Editing a nanobody against a folate pathway enzyme

The target is 2-amino-4-hydroxy-6-hydroxymethyldihydropteridine pyrophosphokinase, a folate biosynthesis enzyme, from Prevotellaceae.

Target sequence: MHKIILSVGTNFNCEQNAKLVKEKLTEEINEIRFSENLLTEPIGEIKSNGKFLNFLVYGSTEKGVEQLVSILKQIETQCGNTKFLRDEGKIAMDIDLLKYDNQRFHESDWTRDYIVKLMKHFDK

Starting nanobody: QLQLVESGGGLVQAGGSMRLSCAASGSVADGEWGWHRQAPGKQRELVAAIVLGRGQYDDSVKGRFTISRDNTKNTVYLQMNSLKVEDTAVYYCARVDLTNSDKVYWGQGTQVTVSS

Computed backbone of the complex, before any changes:
């Protein structure tokens, strides 16, 4: 079993998409735990796509990194991501692998404000 | 070349319902489908999109419109209920070919006119 941390984000149909992704991740990840949700205000209404809902996911998997990432991308599509949405700045679901055992991914994201905030609560 | 043909548009009274269809020729591979609309003097806007049976909707149509796909046909539908005069537009279907650099194919459009 490998310990993992995921980041989850959405700025479109957030409550329904967050519910769906939690159901799908629970089917794939052992001993799953979710952080609190964090809502981030967009900069002005020019984004018009609403707030981002973010949370972290902790758990374990028997899968290797490549297999896990492939499953995460399938879940993103199952939540309704499309080029049509992306072209309008709308993210139905975004799931990133941040940590796999002692290996970190998306290193620049680890300093983002919402990641730092959520990790502090999660580690405690 | 992939061709998309919309049908089902026309004149309808406010509060009424209408179903648009979009049939693709050639390809049967899975892909992303979208319905867009363009009112006179406005930019074309996304109404709904679907991939793997999961639909996502613009707020202006959520709860009133439903995008769906027939898995046995290369066809996508837009069921439009509780129509408003503001829904009057030319409706275009579109498809993304994920196997060809995310190329987008567009239909010619079908007019929907909602009268009060």
């Amino acid at each position: 079993m490998h310990k993992i941390i995921l980041s989850v984000g959405t700025n479109f149909n957030c409550e329904q998409n967050a519910k769906l992704v939690k159901e799908k991740l629970t089917e794939e990840i052992n001993e799953i735990r979710f952080s609190e949700n964090l809502l981030t205000e967009p900069i002005g209404e020019i984004k018009s796509n609403g707030k981002f809902l973010n949370f972290l996911v902790y758990g374990s998997t028997e899968k290797g990194v490549e297999q896990l990432v492939s499953i995460l991308k399938q879940i993103e599509t199952q939540c309704g991501n499309t080029k049509f949405l992306r072209d309008e700045g709308k993210i139905a679901m975004d799931i990133d692998l941040l940590k796999y055992d002692n290996q970190r991914f998306h290193e620049s994201d680890w300093t983002r404000d919402y990641i730092v905030k959520l990790m502090k609560h999660f580690d405690k | 070349q992939l061709q998309l043909v919309e049908s089902g548009g026309g004149l309808v009274q406010a509060g009424g319902s209408m179903r648009l269809s979009c049939a693709a020729s050639g390809s049967v591979a899975d892909g992303e489908w979208g319905w867009h609309r363009q009112a006179p003097g406005k930019q074309r806007e996304l109404v709904a999109a679907i991939v793997l049976g999961r639909g996502q909707y613009d707020d202006s149509v959520k709860g009133r419109f439903t995008i769906s796909r027939d898995n046995t046909k290369n066809t996508v539908y837009l069921q439009m209920n509780s129509l408003k005069v503001e829904d009057t537009a030319v409706y275009y279907c579109a498809r993304v070919d994920l196997t060809n650099s995310d190329k987008v194919y567009w239909g010619q459009g079908t007019q929907v006119t909602v009268s009060s």

The site spans helix and loop residues from target T77 to A92, together with target F12, N13, Q16, N17 and L20. All structures and binding outcomes here are computational estimates, and none has been measured. Each mutant is built on and compared with the incumbent, the best design so far. Edits are always to the nanobody, which is numbered sequentially rather than by an antibody scheme.

1. G31->A/V51->I/Q56->L. G31 has no steady contact, V51 rests against target T77, G80 and T82, and Q56 hydrogen-bonds to target N17 and the C79 backbone. Predicted affinity falls sharply. No reliable pose emerges, possibly because leucine cannot supply glutamine's hydrogen bonds.

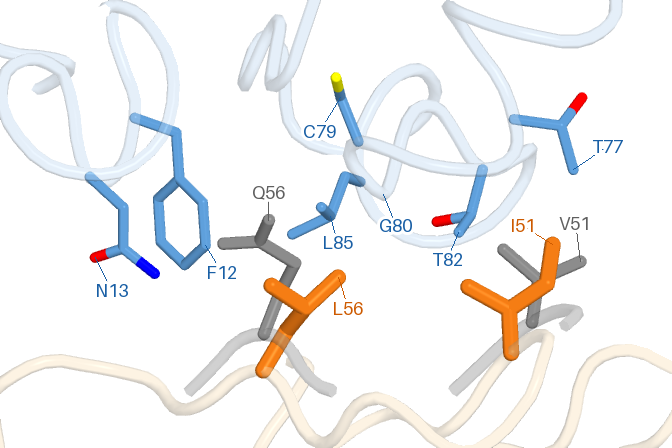
Q56->L/V51->I near target F12, C79 and T82, with old side chains gray, new ones orange and target residues blue. The close-ups each come from a single predicted structure, whose polar contacts are dashed; the description keeps to bonds found in a majority of the models.

2. E32->W/V51->Y/V104->L. In CDR1, E32 hydrogen-bonds to the target K83 backbone, while V51 lies against target G80 and V104 against target K83 and F84. The mutant is expected to reduce affinity greatly. Its placement is uncertain, and three larger side chains may crowd the interface.

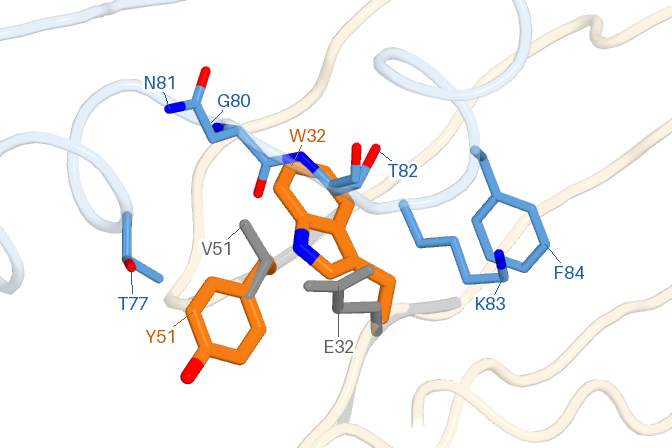
E32->W/V51->Y overlaid on the earlier pose, near target G80, T82 and K83.

3. R54->N. This CDR2 arginine hydrogen-bonds to target N17 and lies along target L20 and Q78 to G80. Predicted affinity rises, making this the incumbent. N54 hydrogen-bonds to the target Q78 backbone and still touches target G80. A short amide probably suits this exposed backbone better than a long, charged chain.

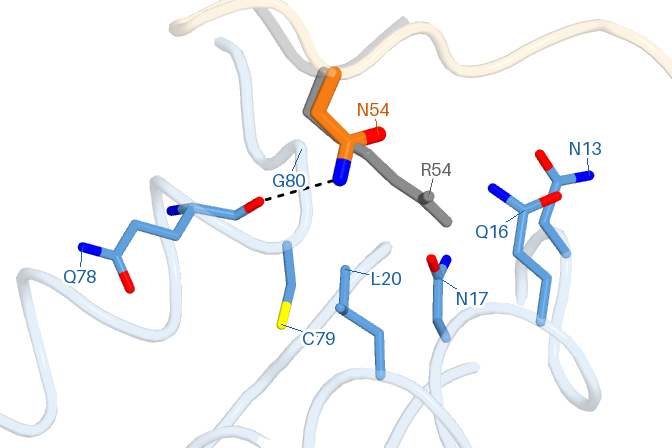
R54->N near target N17, Q78 and G80.

4. E32->S/L52->S/N54->F. E32 and N54 bond to the target backbone, and L52 leans on target T77 and Q78. Predicted affinity drops steeply. The complex cannot be modelled confidently, perhaps because packing and hydrogen bonds are removed together.

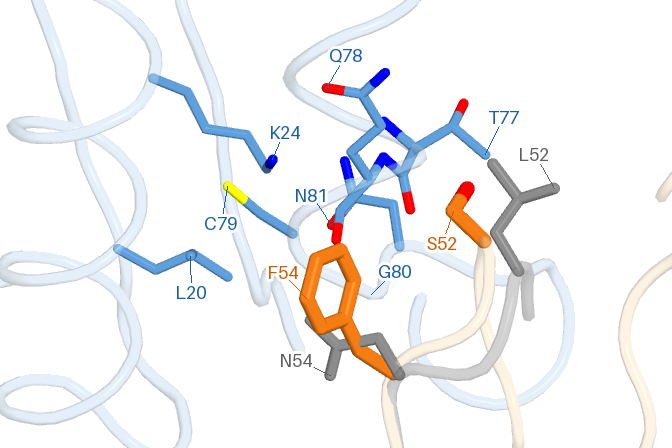
N54->F/L52->S overlaid on the earlier pose, near target L20, T77 and Q78.

5. E32->A/N54->T/D102->R. E32 and N54 bond to the backbone of target K83 and Q78 respectively, while D102 grazes target K83. These edits are expected to reduce affinity. A32 meets target F84, T54 only brushes target Q16 and L20, and R102 stays peripheral. The lost backbone bonds likely outweigh gains elsewhere.

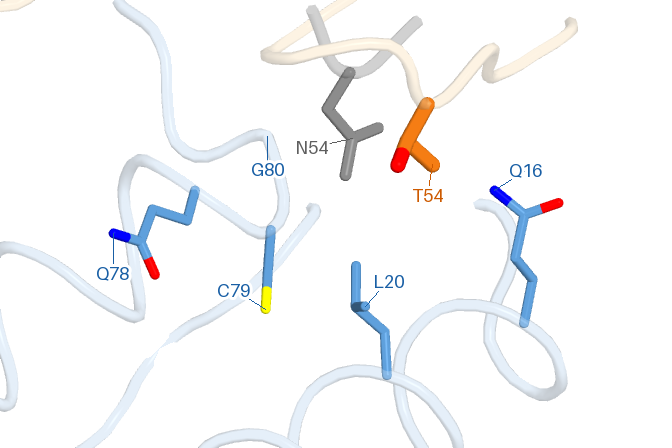
N54->T near target Q16, L20 and Q78.

6. N54->R/V96->H/S101->T. N54 bonds to target Q78, V96 in CDR3 touches target K83 and F84, and S101 has no steady partner. Predicted affinity falls. R54 resumes its original contacts, H96 keeps valine's neighbours and T101 stays free, so undoing mutant 3 is a plausible cause.

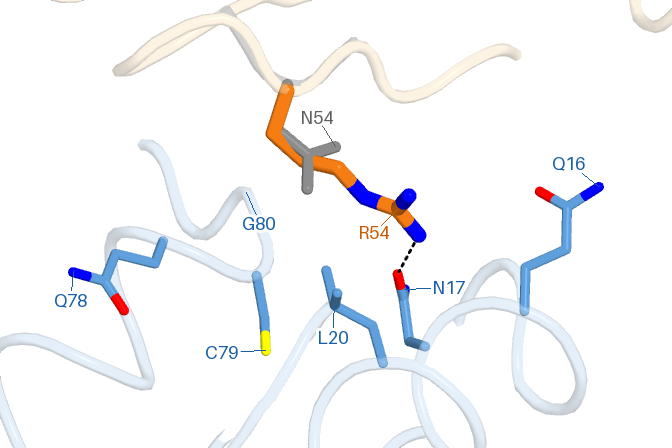
N54->R near target N17, L20 and Q78.

7. E32->T/A94->M/R95->S. E32 contacts target T82 and K83, and A94 sits against target F84, which R95 only skims. A large fall in affinity is predicted. No dependable pose results, and methionine may be too long for the space beside the ring.

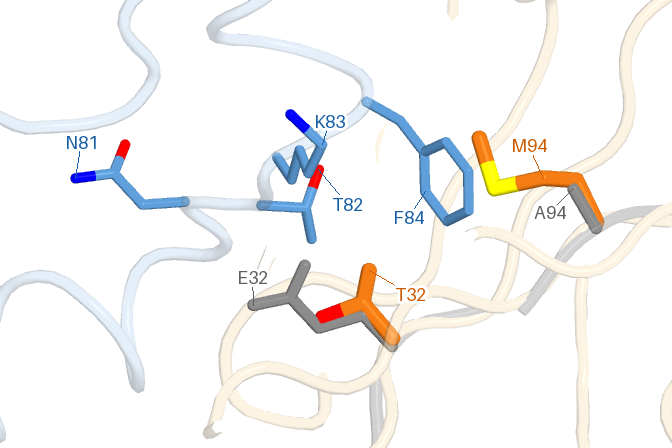
E32->T/A94->M overlaid on the earlier pose, near target T82 and F84.

8. A49->L/A94->Y/V96->I. All three original residues nestle against target F84. The edits are expected to reduce affinity severely. The binding geometry is unresolved, but enlarging them together probably fills the hollow that receives the phenyl ring.

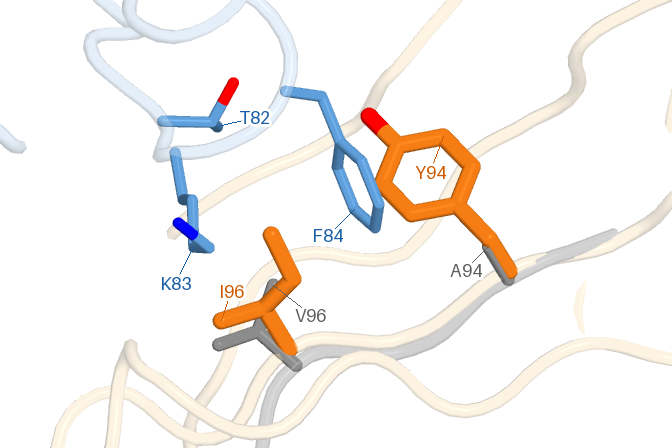
V96->I/A94->Y overlaid on the earlier pose, near target K83 and F84.

9. E32->R. The glutamate touches target T82 and hydrogen-bonds to the target K83 backbone. Predicted affinity falls sharply, with no trustworthy pose. In this background, arginine may forfeit that bond while bringing positive charge near target K83 and R86.

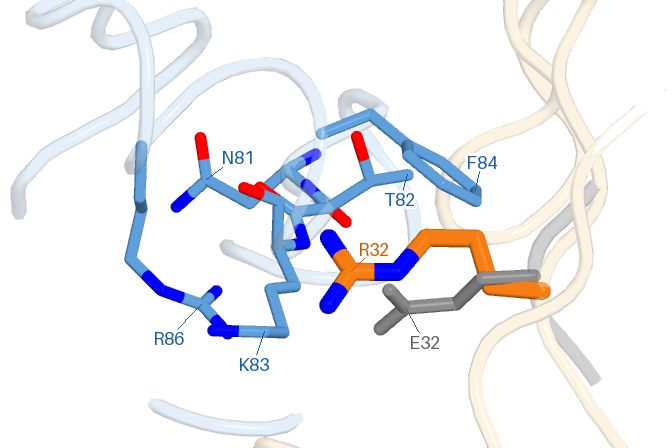
E32->R overlaid on the earlier pose, near target T82, K83 and R86.

10. A49->P/I50->G/N54->Y. A49 meets target F84, I50 grazes target T82, and N54 bonds to the target Q78 backbone. Expected affinity is much lower. P49 touches target F84 and L85, and Y54 trades the backbone bond for one to target Q16. The contacts hardly explain so large a loss, though proline and glycine may destabilize the CDR2 strand.

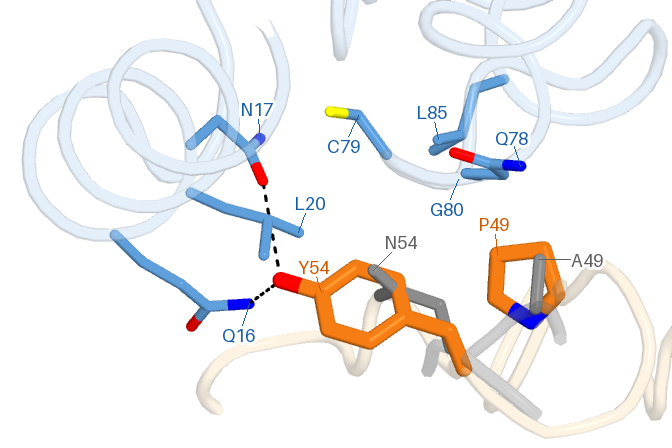
N54->Y/A49->P near target Q16, L20 and L85.

11. E32->W/N54->V/Q56->H. The original side chains hydrogen-bond to target K83, Q78 and N17 respectively. Predicted affinity falls far below the incumbent's. The nanobody finds no convincing position, possibly because several polar anchors change at once.

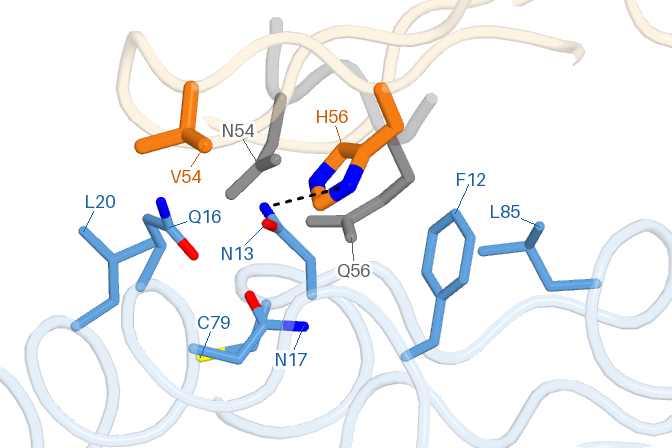
Q56->H/N54->V near target F12, N17 and C79.

12. R95->W/V96->T/D102->T. V96 rests on target K83 and F84, while R95 skims target F84 and D102 skims target K83. This mutant is expected to enhance affinity and becomes the incumbent. T96 keeps its contact with target F84 and E32 gains one, but W95 remains marginal and T102 has no steady partner. These contacts do not clearly explain the gain.

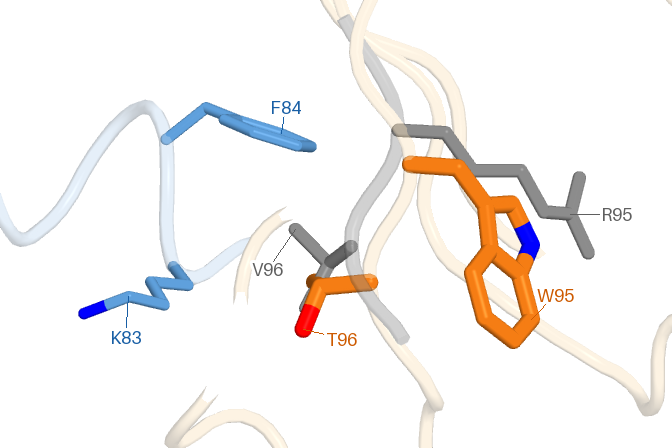
V96->T/R95->W near target K83 and F84.

13. E32->R/G55->A/S101->D. E32 contacts target T82 to F84, G55 has no steady partner, and S101 now touches target K83. Predicted affinity rises, and all three edits are carried forward. R32 hydrogen-bonds to target T77 and the N81 backbone, and the A55 backbone bonds to target Q16. D101 bonds to target T82 and the K83 backbone and forms a salt bridge with target R86. Its negative charge may offset repulsion between R32 and target R86, which could explain the contrast with mutant 9, although other edits also separate the two.

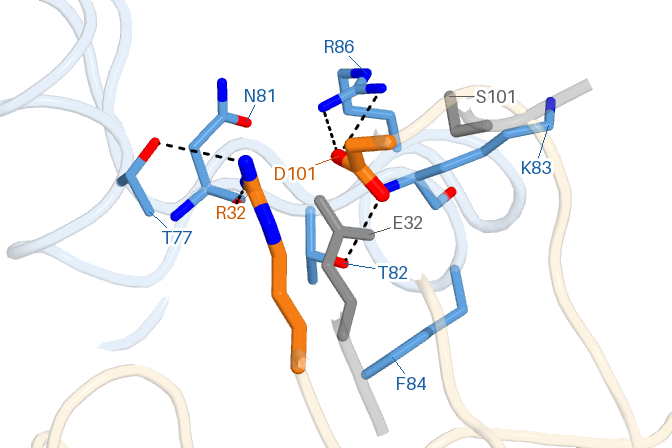
E32->R/S101->D near target T77, T82 and R86.

14. G31->A. This CDR1 glycine makes no lasting contact. Predicted affinity is essentially unchanged, so the incumbent stays. Some hydrogen bonds shift elsewhere, but A31 also stays clear of the target, which probably explains the tolerance.

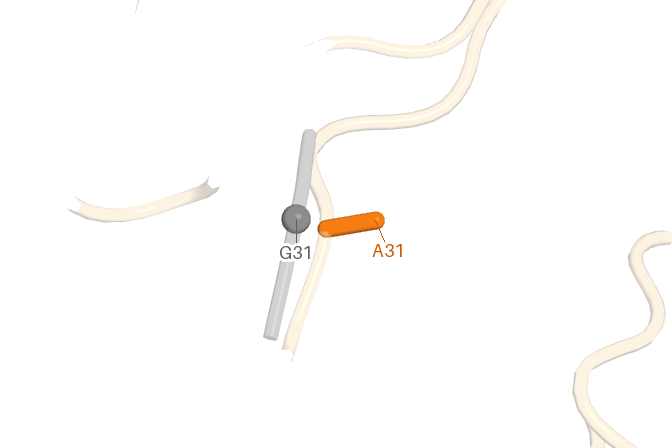
G31->A, with no target residue close enough to draw.

15. N54->T/A55->T/T96->L. N54 now bonds to target Q16 and the Q78 and C79 backbone, A55 bonds to target Q16, and T96 bonds to target T82 while touching F84. The mutant is expected to reduce affinity greatly. No pose is well supported. Leucine cannot keep threonine's hydrogen bond, and branched side chains may fit CDR2 poorly here.

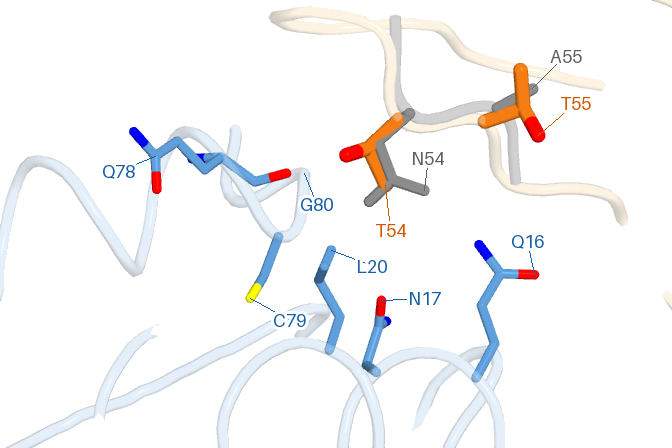
N54->T/A55->T overlaid on the earlier pose, near target Q16, Q78 and C79.

16. R32->S/A55->Y/V104->A. R32 bonds to target T77 and N81, A55 bonds to target Q16, and V104 covers target K83 and F84. Predicted affinity falls steeply. Y55 retains the backbone bond, but S32 and A104 touch only target F84, and T96 and D101 lose their bonds to target T82. Erosion of this polar network is a likely cause.

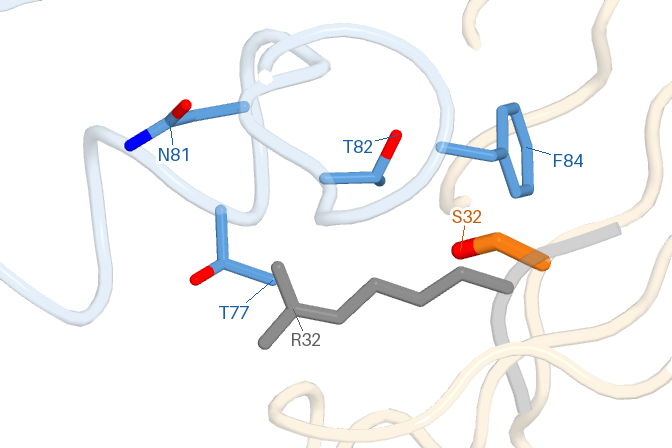
R32->S near target T77, N81 and F84.

17. Q56->E/T96->E/D101->Y. Q56 bonds to target N17, T96 bonds to target T82, and D101 pairs with target R86. A large loss of affinity is predicted, and the pose is uncertain. Tyrosine cannot form the salt bridge, and E96 may bury a charge beside target F84.

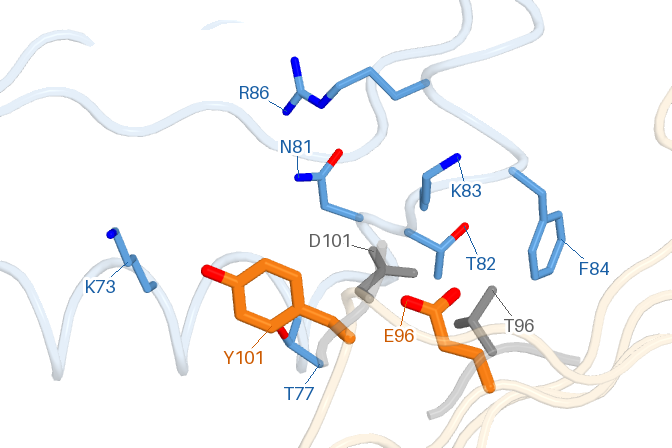
D101->Y/T96->E near target T82, F84 and R86.

The best design is mutant 13, with predicted affinity far above the start and a confidently modelled interface. It carries E32->R/R54->N/G55->A/R95->W/V96->T/S101->D/D102->T.

Final nanobody: QLQLVESGGGLVQAGGSMRLSCAASGSVADGRWGWHRQAPGKQRELVAAIVLGNAQYDDSVKGRFTISRDNTKNTVYLQMNSLKVEDTAVYYCAWTDLTNDTKVYWGQGTQVTVSS

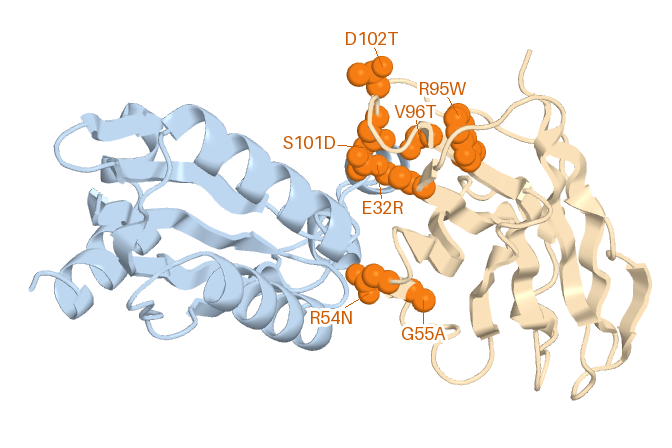
The final complex, with the target pale blue, the nanobody pale orange and side chains that differ from the start as orange spheres.

The predictions favor a binder that cradles target F84 with H36, L46 and the compact A49, A94, T96 and V104. Around this core they favor polar partners: asparagine at 54 for the target Q78 and C79 backbone, glutamine at 56 for target N17, and aspartate at 101 for target T82 and R86. Aliphatic V51 and L52 cover target T77. Arginine at 32 is favored only alongside other edits, with D101 its likeliest support.

The predictions disfavor bulkier residues around target F84, replacing N54 or Q56, and proline with glycine at 49 and 50. Most of these lessons come from combined edits, so they are firmer for patches of the interface than for single positions.